This site on an acyl-ACP thioesterase from Bacillota posed a mixed chemical problem: nonpolar side chains (M1, I3, W4, I42, F129) to be covered, close to glutamates (E47, E48, E51, E52) that are costly to strip of water. The binder was a nanobody, numbered sequentially along its chain, as was the target. All structures and changes in binding were computed, not measured in the lab.

Target sequence: MSIWYEEKFLVDYRAVDPFGFCRASALLGYLQEAAIHAAEQIGTGREELIEEYHAIWLLARMWYQLKEPIRRDDEITVRTWHRGGRGATMYRDYDIIRDGEVIGEGVSAWVLVDYETRMLKRLSLVSQFLNTDGGEMCKKIALQKLRMPEGLPEAEVRRMGYSEADINGHINNAKYADIACNAIQLERAGRGKFLASLQIGYLAETRPGDVLHLYAGERDGQYFVYGQDQSGQKHFDAVLTLQSRKSWPMGGSFTR

Starting nanobody: QVQLVESGGGLVQAGGSLRLSCAASGSILRIYVTGWYRQAPGKERELVAAIMINGSANYADSVKGRFTISRDNAKNTVYLQMNSLKPEDTAVYYCNFWGRVLEDGKPRLKDYWGKGTPVTVSS

Folding the sequences together gives this model.
Amino acid sequence: MSIWYEEKFLVDYRAVDPFGFCRASALLGYLQEAAIHAAEQIGTGREELIEEYHAIWLLARMWYQLKEPIRRDDEITVRTWHRGGRGATMYRDYDIIRDGEVIGEGVSAWVLVDYETRMLKRLSLVSQFLNTDGGEMCKKIALQKLRMPEGLPEAEVRRMGYSEADINGHINNAKYADIACNAIQLERAGRGKFLASLQIGYLAETRPGDVLHLYAGERDGQYFVYGQDQSGQKHFDAVLTLQSRKSWPMGGSFTR
Amino acid sequence: QVQLVESGGGLVQAGGSLRLSCAASGSILRIYVTGWYRQAPGKERELVAAIMINGSANYADSVKGRFTISRDNAKNTVYLQMNSLKPEDTAVYYCNFWGRVLEDGKPRLKDYWGKGTPVTVSS
Repeated sequence: MSIWYEEKFLVDYRAVDPFGFCRASALLGYLQEAAIHAAEQIGTGREELIEEYHAIWLLARMWYQLKEPIRRDDEITVRTWHRGGRGATMYRDYDIIRDGEVIGEGVSAWVLVDYETRMLKRLSLVSQFLNTDGGEMCKKIALQKLRMPEGLPEAEVRRMGYSEADINGHINNAKYADIACNAIQLERAGRGKFLASLQIGYLAETRPGDVLHLYAGERDGQYFVYGQDQSGQKHFDAVLTLQSRKSWPMGGSFTR
Repeated sequence: QVQLVESGGGLVQAGGSLRLSCAASGSILRIYVTGWYRQAPGKERELVAAIMINGSANYADSVKGRFTISRDNAKNTVYLQMNSLKPEDTAVYYCNFWGRVLEDGKPRLKDYWGKGTPVTVSS
């Protein structure tokens, strides 16, 4: 059975950056909400997974790309489906649609763990949850672990706090996008560029009170970021790409 | 045990209409997705239309504007209204349910398929 789910999101003023573009953390939030609701629509939500299998999904990697910036007051449609259960990783695909046109895409990679011990579980244990997928819509992109270049300078030391945490008691996964954008000083890119692609790897959970040392730099037109704690353990890594935007007047919407 | 009973197929002339029905019965806890697939001779089975638990519907491009999927949740029944039929619509039509059912006293989440109902559109 081939199944997909669609959800519309209005990009409001809280979701946009100083240039009026939908910020990466907001877009990741829309993708994750659509994924949660997609699973619920087919009876494979978090509550059923815990109750029937004593298991949860952990987000391991997230990637998206955009052909065009998303702006305030845009209505976007997120179309999403999963690829079924093969190996140790469950993949979920996304199309990002505006005005009937696909303007971007994404992929998320998930691992199954025990609800209490957090030990890895084989996907075959939840095979009935994975018996339906996107069929021919399934993308072939595999999200590989990122390799950070050597010699990235320390860009920031950041203490995590209340504003970053969510109901799970950890730093919300979407907030790492804001941390990464801050570490590369995205506010200095100007209105002529937008964040065209992002991949984040989620390597260890971060709690309020934790201190992350952020290392960032540009290599070959890409921006690299990773954060590590005082013990040297990496908590996340990211690769970001900026692109010039087409056909937008520089003096149209904002003061300098 | 879940049973899917299809009806409404048959022979019709091009430009005509048919209404397919599929009723589900058995120890059904919840139906999440219902839909129609078709298989023409020598071709693979393809999605025609599906309707989600929230009421949203998806259609194959070849049937948009001509076919309408609907359901009656009280009867566990899905319908496919097929208008402006073409010879290319000739196939065996299968209903499909994705649901949670009791099997041996345990909840099971899986798909169920009807036996198929033939539809022939003559020119």

Each step mutated the incumbent, the best design so far, and was compared with it. Only mutations that produced a new incumbent were carried forward.

## Step 1

The nanobody changed from N to M at position 54 (CDR2) and L to V at position 109 (CDR3). N54 had hydrogen-bonded to target Q41, and L109 had rested on target F129. The modelled interaction got weaker. Both contacts survived, but binder R100 lost its hydrogen bond to the target G43 backbone, a possible cause.

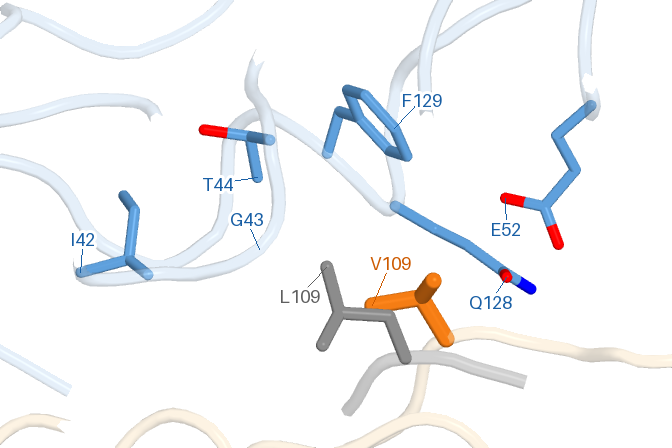
L to V at position 109 near target G43 and F129, with the old side chain gray, the new orange and target residues blue. Here and below, any dashes link polar atoms that lie close in one sampled model; the text counts only contacts that most of the models share.

## Step 2

Next came M to L at position 52 and D to L at position 111. M52 had lain against target I3, Y5 and Q41, while D111 had no lasting contact. The pair was predicted to be advantageous and gave a new incumbent. The pose shifted, L52 only grazed its neighbours, and the L111 backbone hydrogen-bonded to target Q128. Removing a charge near the target's nonpolar F129 may have helped.

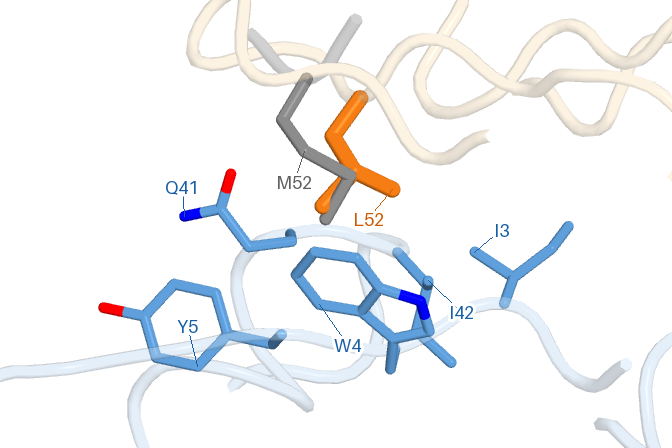
M to L at position 52, with target I3, Y5 and Q41.

## Step 3

The mutations were I to L at position 53, which contacted target Q41, and K to R at position 110, which brushed target Q128. The modelled interaction got stronger, and both were kept. L53 stayed on Q41 and R110 skimmed target Y53 and F129. Binder V33, W98 and L109 gained nonpolar contacts, perhaps outweighing two lost hydrogen bonds.

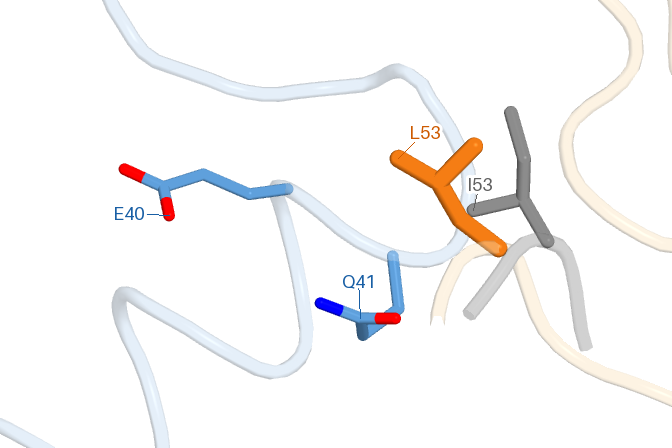
I to L at position 53, beside target E40 and Q41.

## Step 4

Y to L at position 32 (CDR1) accompanied L to I at position 111. Y32 had covered target Q41, I42 and G43; L111 had lightly touched Q128 and F129. This was predicted to be damaging. I111 packed against F129, but L32 no longer reached Q41, suggesting that a ring covered this stretch better.

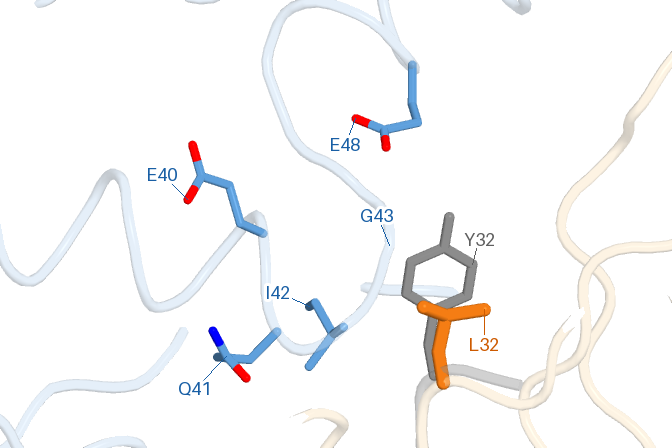
Y to L at position 32, with target Q41, I42 and G43.

## Step 5

Three mutations came together: Y to K at position 32, L to D at position 52 and P to L at position 107. Y32 had spanned target Q41 to G43, L52 had met Y5 and Q41, and P107 had grazed E52. The modelled interaction got much weaker. In a different pose, K32 formed salt bridges with target E47 and E48, while D52 and L107 touched little or nothing. Ion pairs apparently could not replace the lost packing.

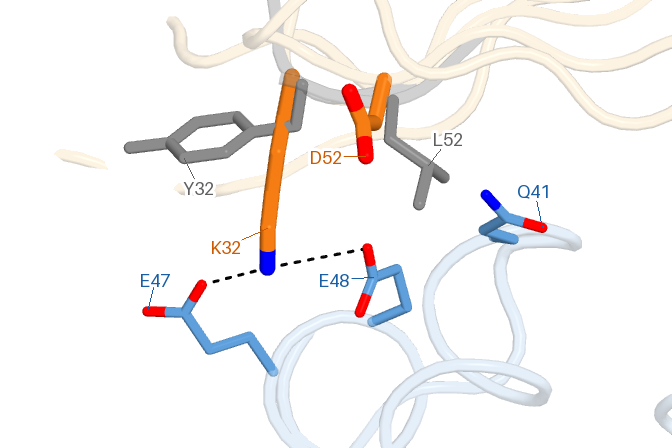
Y to K at position 32 and L to D at position 52, with the old binder laid onto the new pose near target Q41, E47 and E48.

## Step 6

This step made L to S at position 53, Y to V at position 59 and L to R at position 109. L53 had contacted target Q41, Y59 had brushed M1, and L109 had covered G43 and F129, its backbone bonding to E52. The set was predicted to be severely damaging. The pose shifted, S53 hydrogen-bonded to Q41, and R109 paired with target E52. These polar contacts may not have repaid the cost of shedding water.

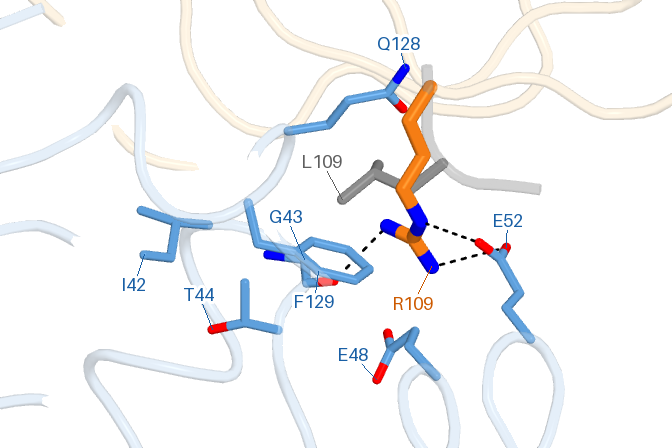
L to R at position 109, among target G43, E48, E52 and F129.

## Step 7

Y to G at position 32 removed the ring on target Q41 to G43, and P to R at position 107 replaced a residue grazing target E52. A much weaker modelled interaction followed. R107 made salt bridges with target E51 and E52, but G32 had no lasting contact. The missing ring was the likelier cause.

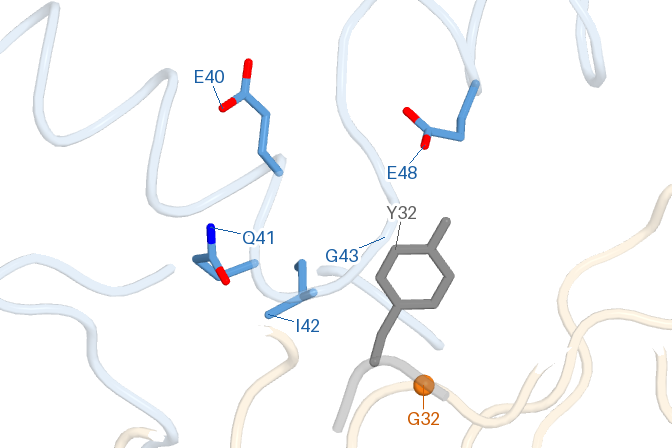
Y to G at position 32, opposite target Q41, I42 and G43.

## Step 8

CDR3 received L to F at position 109, R to K at position 110 and L to S at position 111. L109 had sat on target G43 and F129, which its two neighbours also skimmed at F129. Heavy damage was predicted. F109 lacked the backbone hydrogen bond to target E52, and K110 and S111 made no steady contact, so the loop probably sat less snugly.

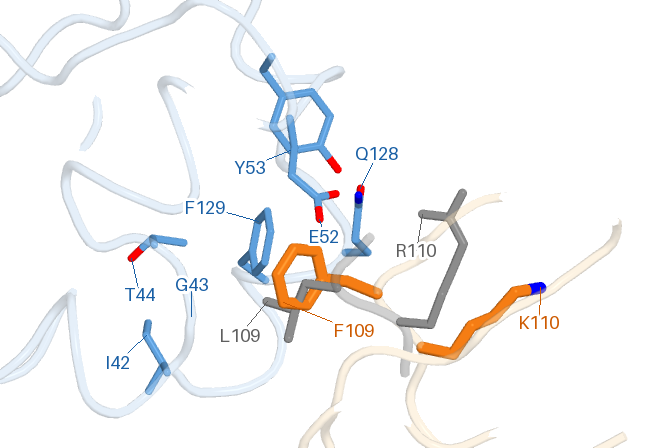
L to F at position 109 and R to K at position 110, near target E52, Y53 and F129.

## Step 9

The mutations were Y to V at position 59, W to I at position 98 and P to K at position 107. W98 had packed against target I3, I42 and F129; Y59 and P107 had only brushed M1 and E52, respectively. The trio was predicted to be advantageous and entered the incumbent. I98 retained I42 and F129, while V59 and K107 stayed peripheral. Binder Y32 gained a hydrogen bond to target E48, and binder R100 switched its salt bridge from E52 to E51. The smaller residue at 98 may have let the loops settle.

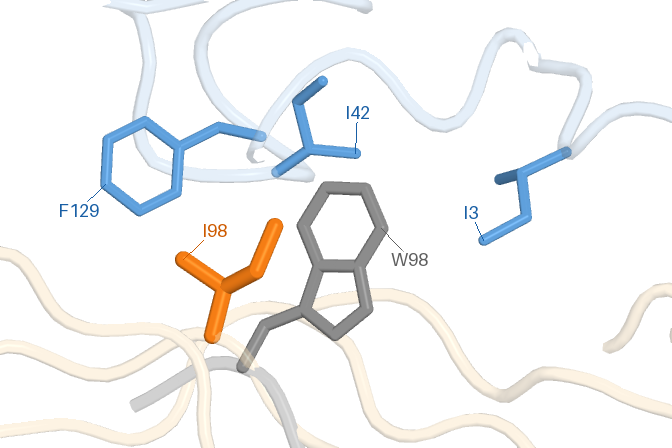
W to I at position 98, with target I3, I42 and F129.

## Step 10

L to F at position 109 returned, with L to A at position 111. L109 had contacted target G43, E52 and F129, and L111 had contacted Q128 and F129. The modelled interaction weakened sharply. The new residues kept those partners, but the backbone bond to E52 disappeared and binder I98 left target I42. Phenylalanine may have been too bulky, or alanine too small.

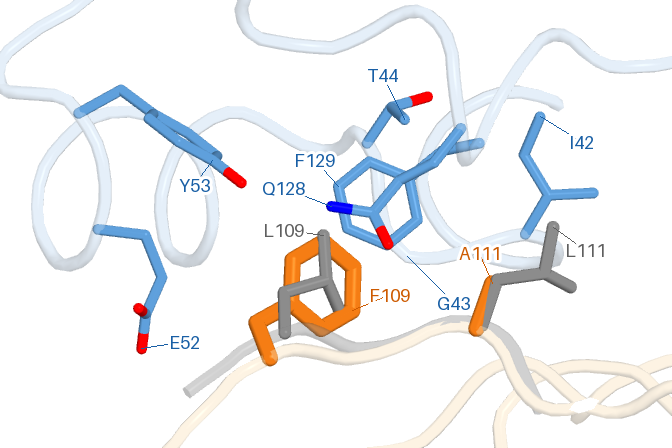
L to F at position 109 and L to A at position 111, around target E52, Q128 and F129.

## Step 11

R to K at position 100 was combined with L to F at position 111. R100 had lain on target E48 and paired with E51; L111 had covered Q128 and F129. The prediction was that this was damaging. F111 kept both partners and K100 kept the salt bridge, but the E48 packing was lost, perhaps because lysine lacks arginine's flat guanidinium group.

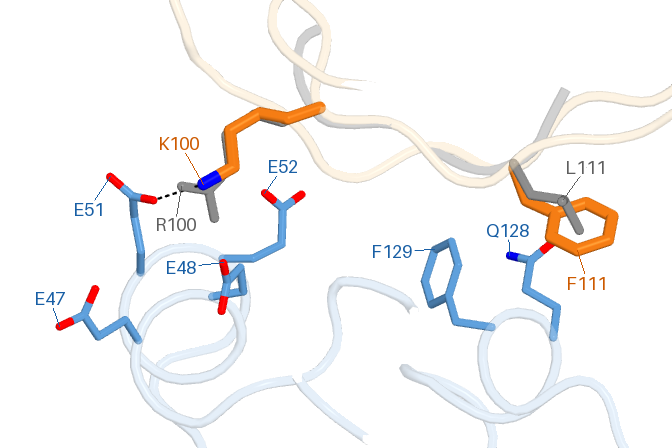
R to K at position 100 and L to F at position 111, with target E48, E51, Q128 and F129.

## Step 12

Two tyrosines went in: I to Y at position 98 and L to Y at position 109. Both old residues had touched target F129, with I98 also on I42 and L109 on G43 and E52. The modelled interaction got weaker. The pose shifted, taking Y98 to target Q128, N131 and T132, and Y109 to E48 and Q128. Neither packed against F129, suggesting that the rings did not fit there together.

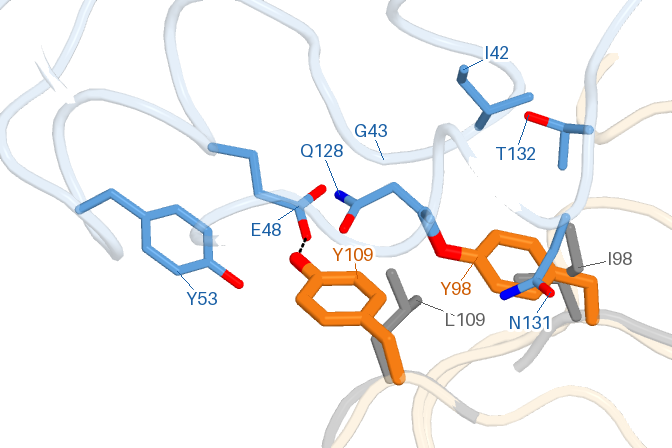
I to Y at position 98 and L to Y at position 109, with the old binder laid onto the new pose near target E48, Q128 and N131.

## Step 13

Here the mutations were L to I at position 52, which touched target Y5 and Q41, and R to D at position 100, which engaged target E48 and E51. They were predicted to be strongly damaging. I52 lost Y5, and D100 held no contact, plausibly repelled by the glutamates.

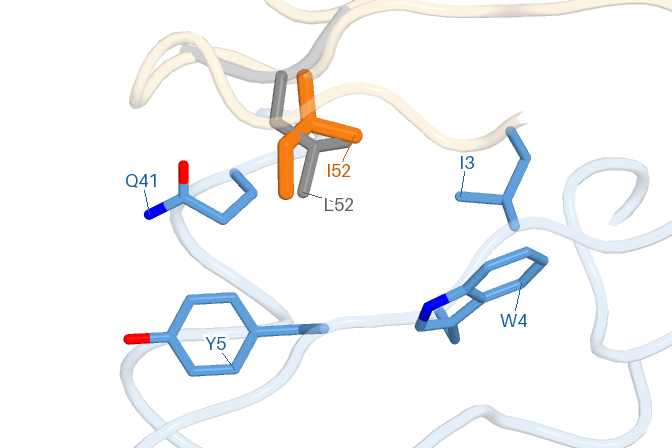
L to I at position 52, near target Y5 and Q41.

## Step 14

Y to F at position 32 came with V to Y at position 59. Y32 had covered target I42, G43 and E48, hydrogen-bonding to the last; V59 had grazed M1. The pair was predicted to be tolerated, with about no change, and the incumbent stayed. F32 kept the packing without the hydrogen bond, and Y59 remained marginal. The ring at 32 therefore seemed to matter more than its hydroxyl.

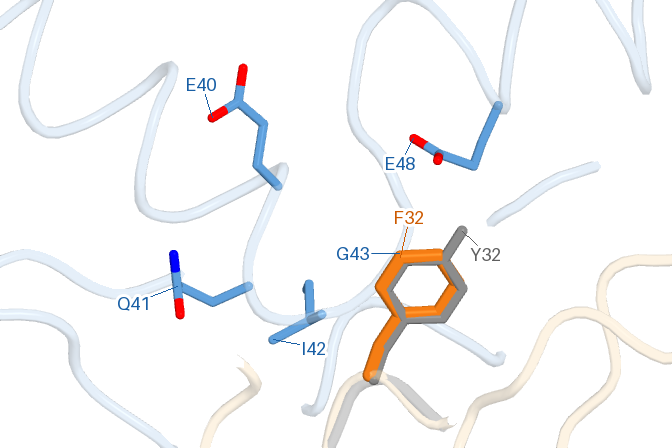
Y to F at position 32, against target I42, G43 and E48.

## Step 15

This step combined A to I at position 57, V to Y at position 59 and L to N at position 111. A57 and V59 had brushed target W4 and M1, respectively, while L111 had covered Q128 and F129. The result was a weaker modelled interaction. I57 made no steady contact and Y59 grazed W4. N111 added a hydrogen bond to the Q128 backbone, but its amide was probably a poorer neighbour for F129.

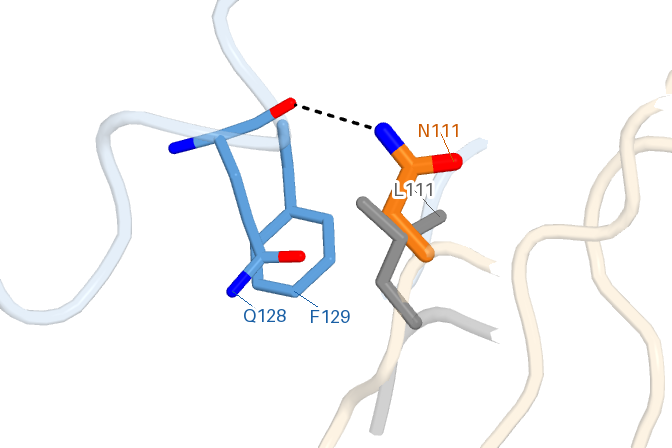
L to N at position 111, beside target Q128 and F129.

## Step 16

L to F at position 52 was paired with R to N at position 108. L52 had rested on target Y5 and Q41, and R108 had skimmed target E52. The combination was predicted to be very damaging. F52 additionally reached target I3 and W4, but N108 lost contact and binder Y32 left target E48. The larger ring may have displaced the neighbouring loop.

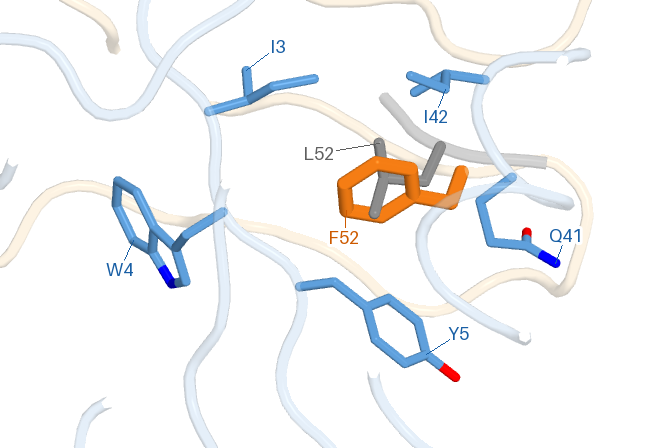
L to F at position 52, with target I3, W4, Y5 and Q41.

## The resulting design

The best design came from step 9 and carried L52, L53, V59, I98, K107, R110 and L111. Its modelled interaction was far stronger than the starting nanobody's, and its interface was confidently predicted.

Final nanobody: QVQLVESGGGLVQAGGSLRLSCAASGSILRIYVTGWYRQAPGKERELVAAILLNGSANVADSVKGRFTISRDNAKNTVYLQMNSLKPEDTAVYYCNFIGRVLEDGKKRLRLYWGKGTPVTVSS

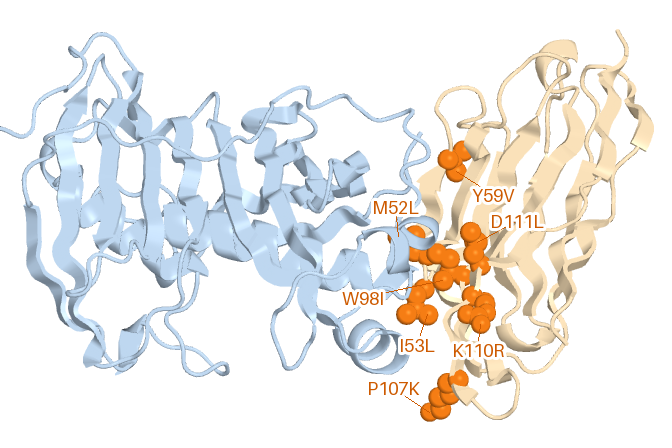
The final complex, with the target pale blue, the binder pale orange and side chains differing from the start as orange spheres.

Mutations always came in groups, so preferences at single positions remained inferences. The predictions favored medium-sized aliphatic side chains at binder positions 98, 109 and 111 around target F129, and leucines at 52 and 53 against target Q41. They also favored an aromatic ring at 32 over target I42, G43 and E48, and arginine at 100 facing target E48 and E51. Framework residues L47 and A60 covered the target's N-terminus.

The predictions disfavored aromatic bulk at binder positions 52, 109 and 111, acids at 52 or 100, losing the ring at 32, and trading nonpolar packing for extra salt bridges or hydrogen bonds.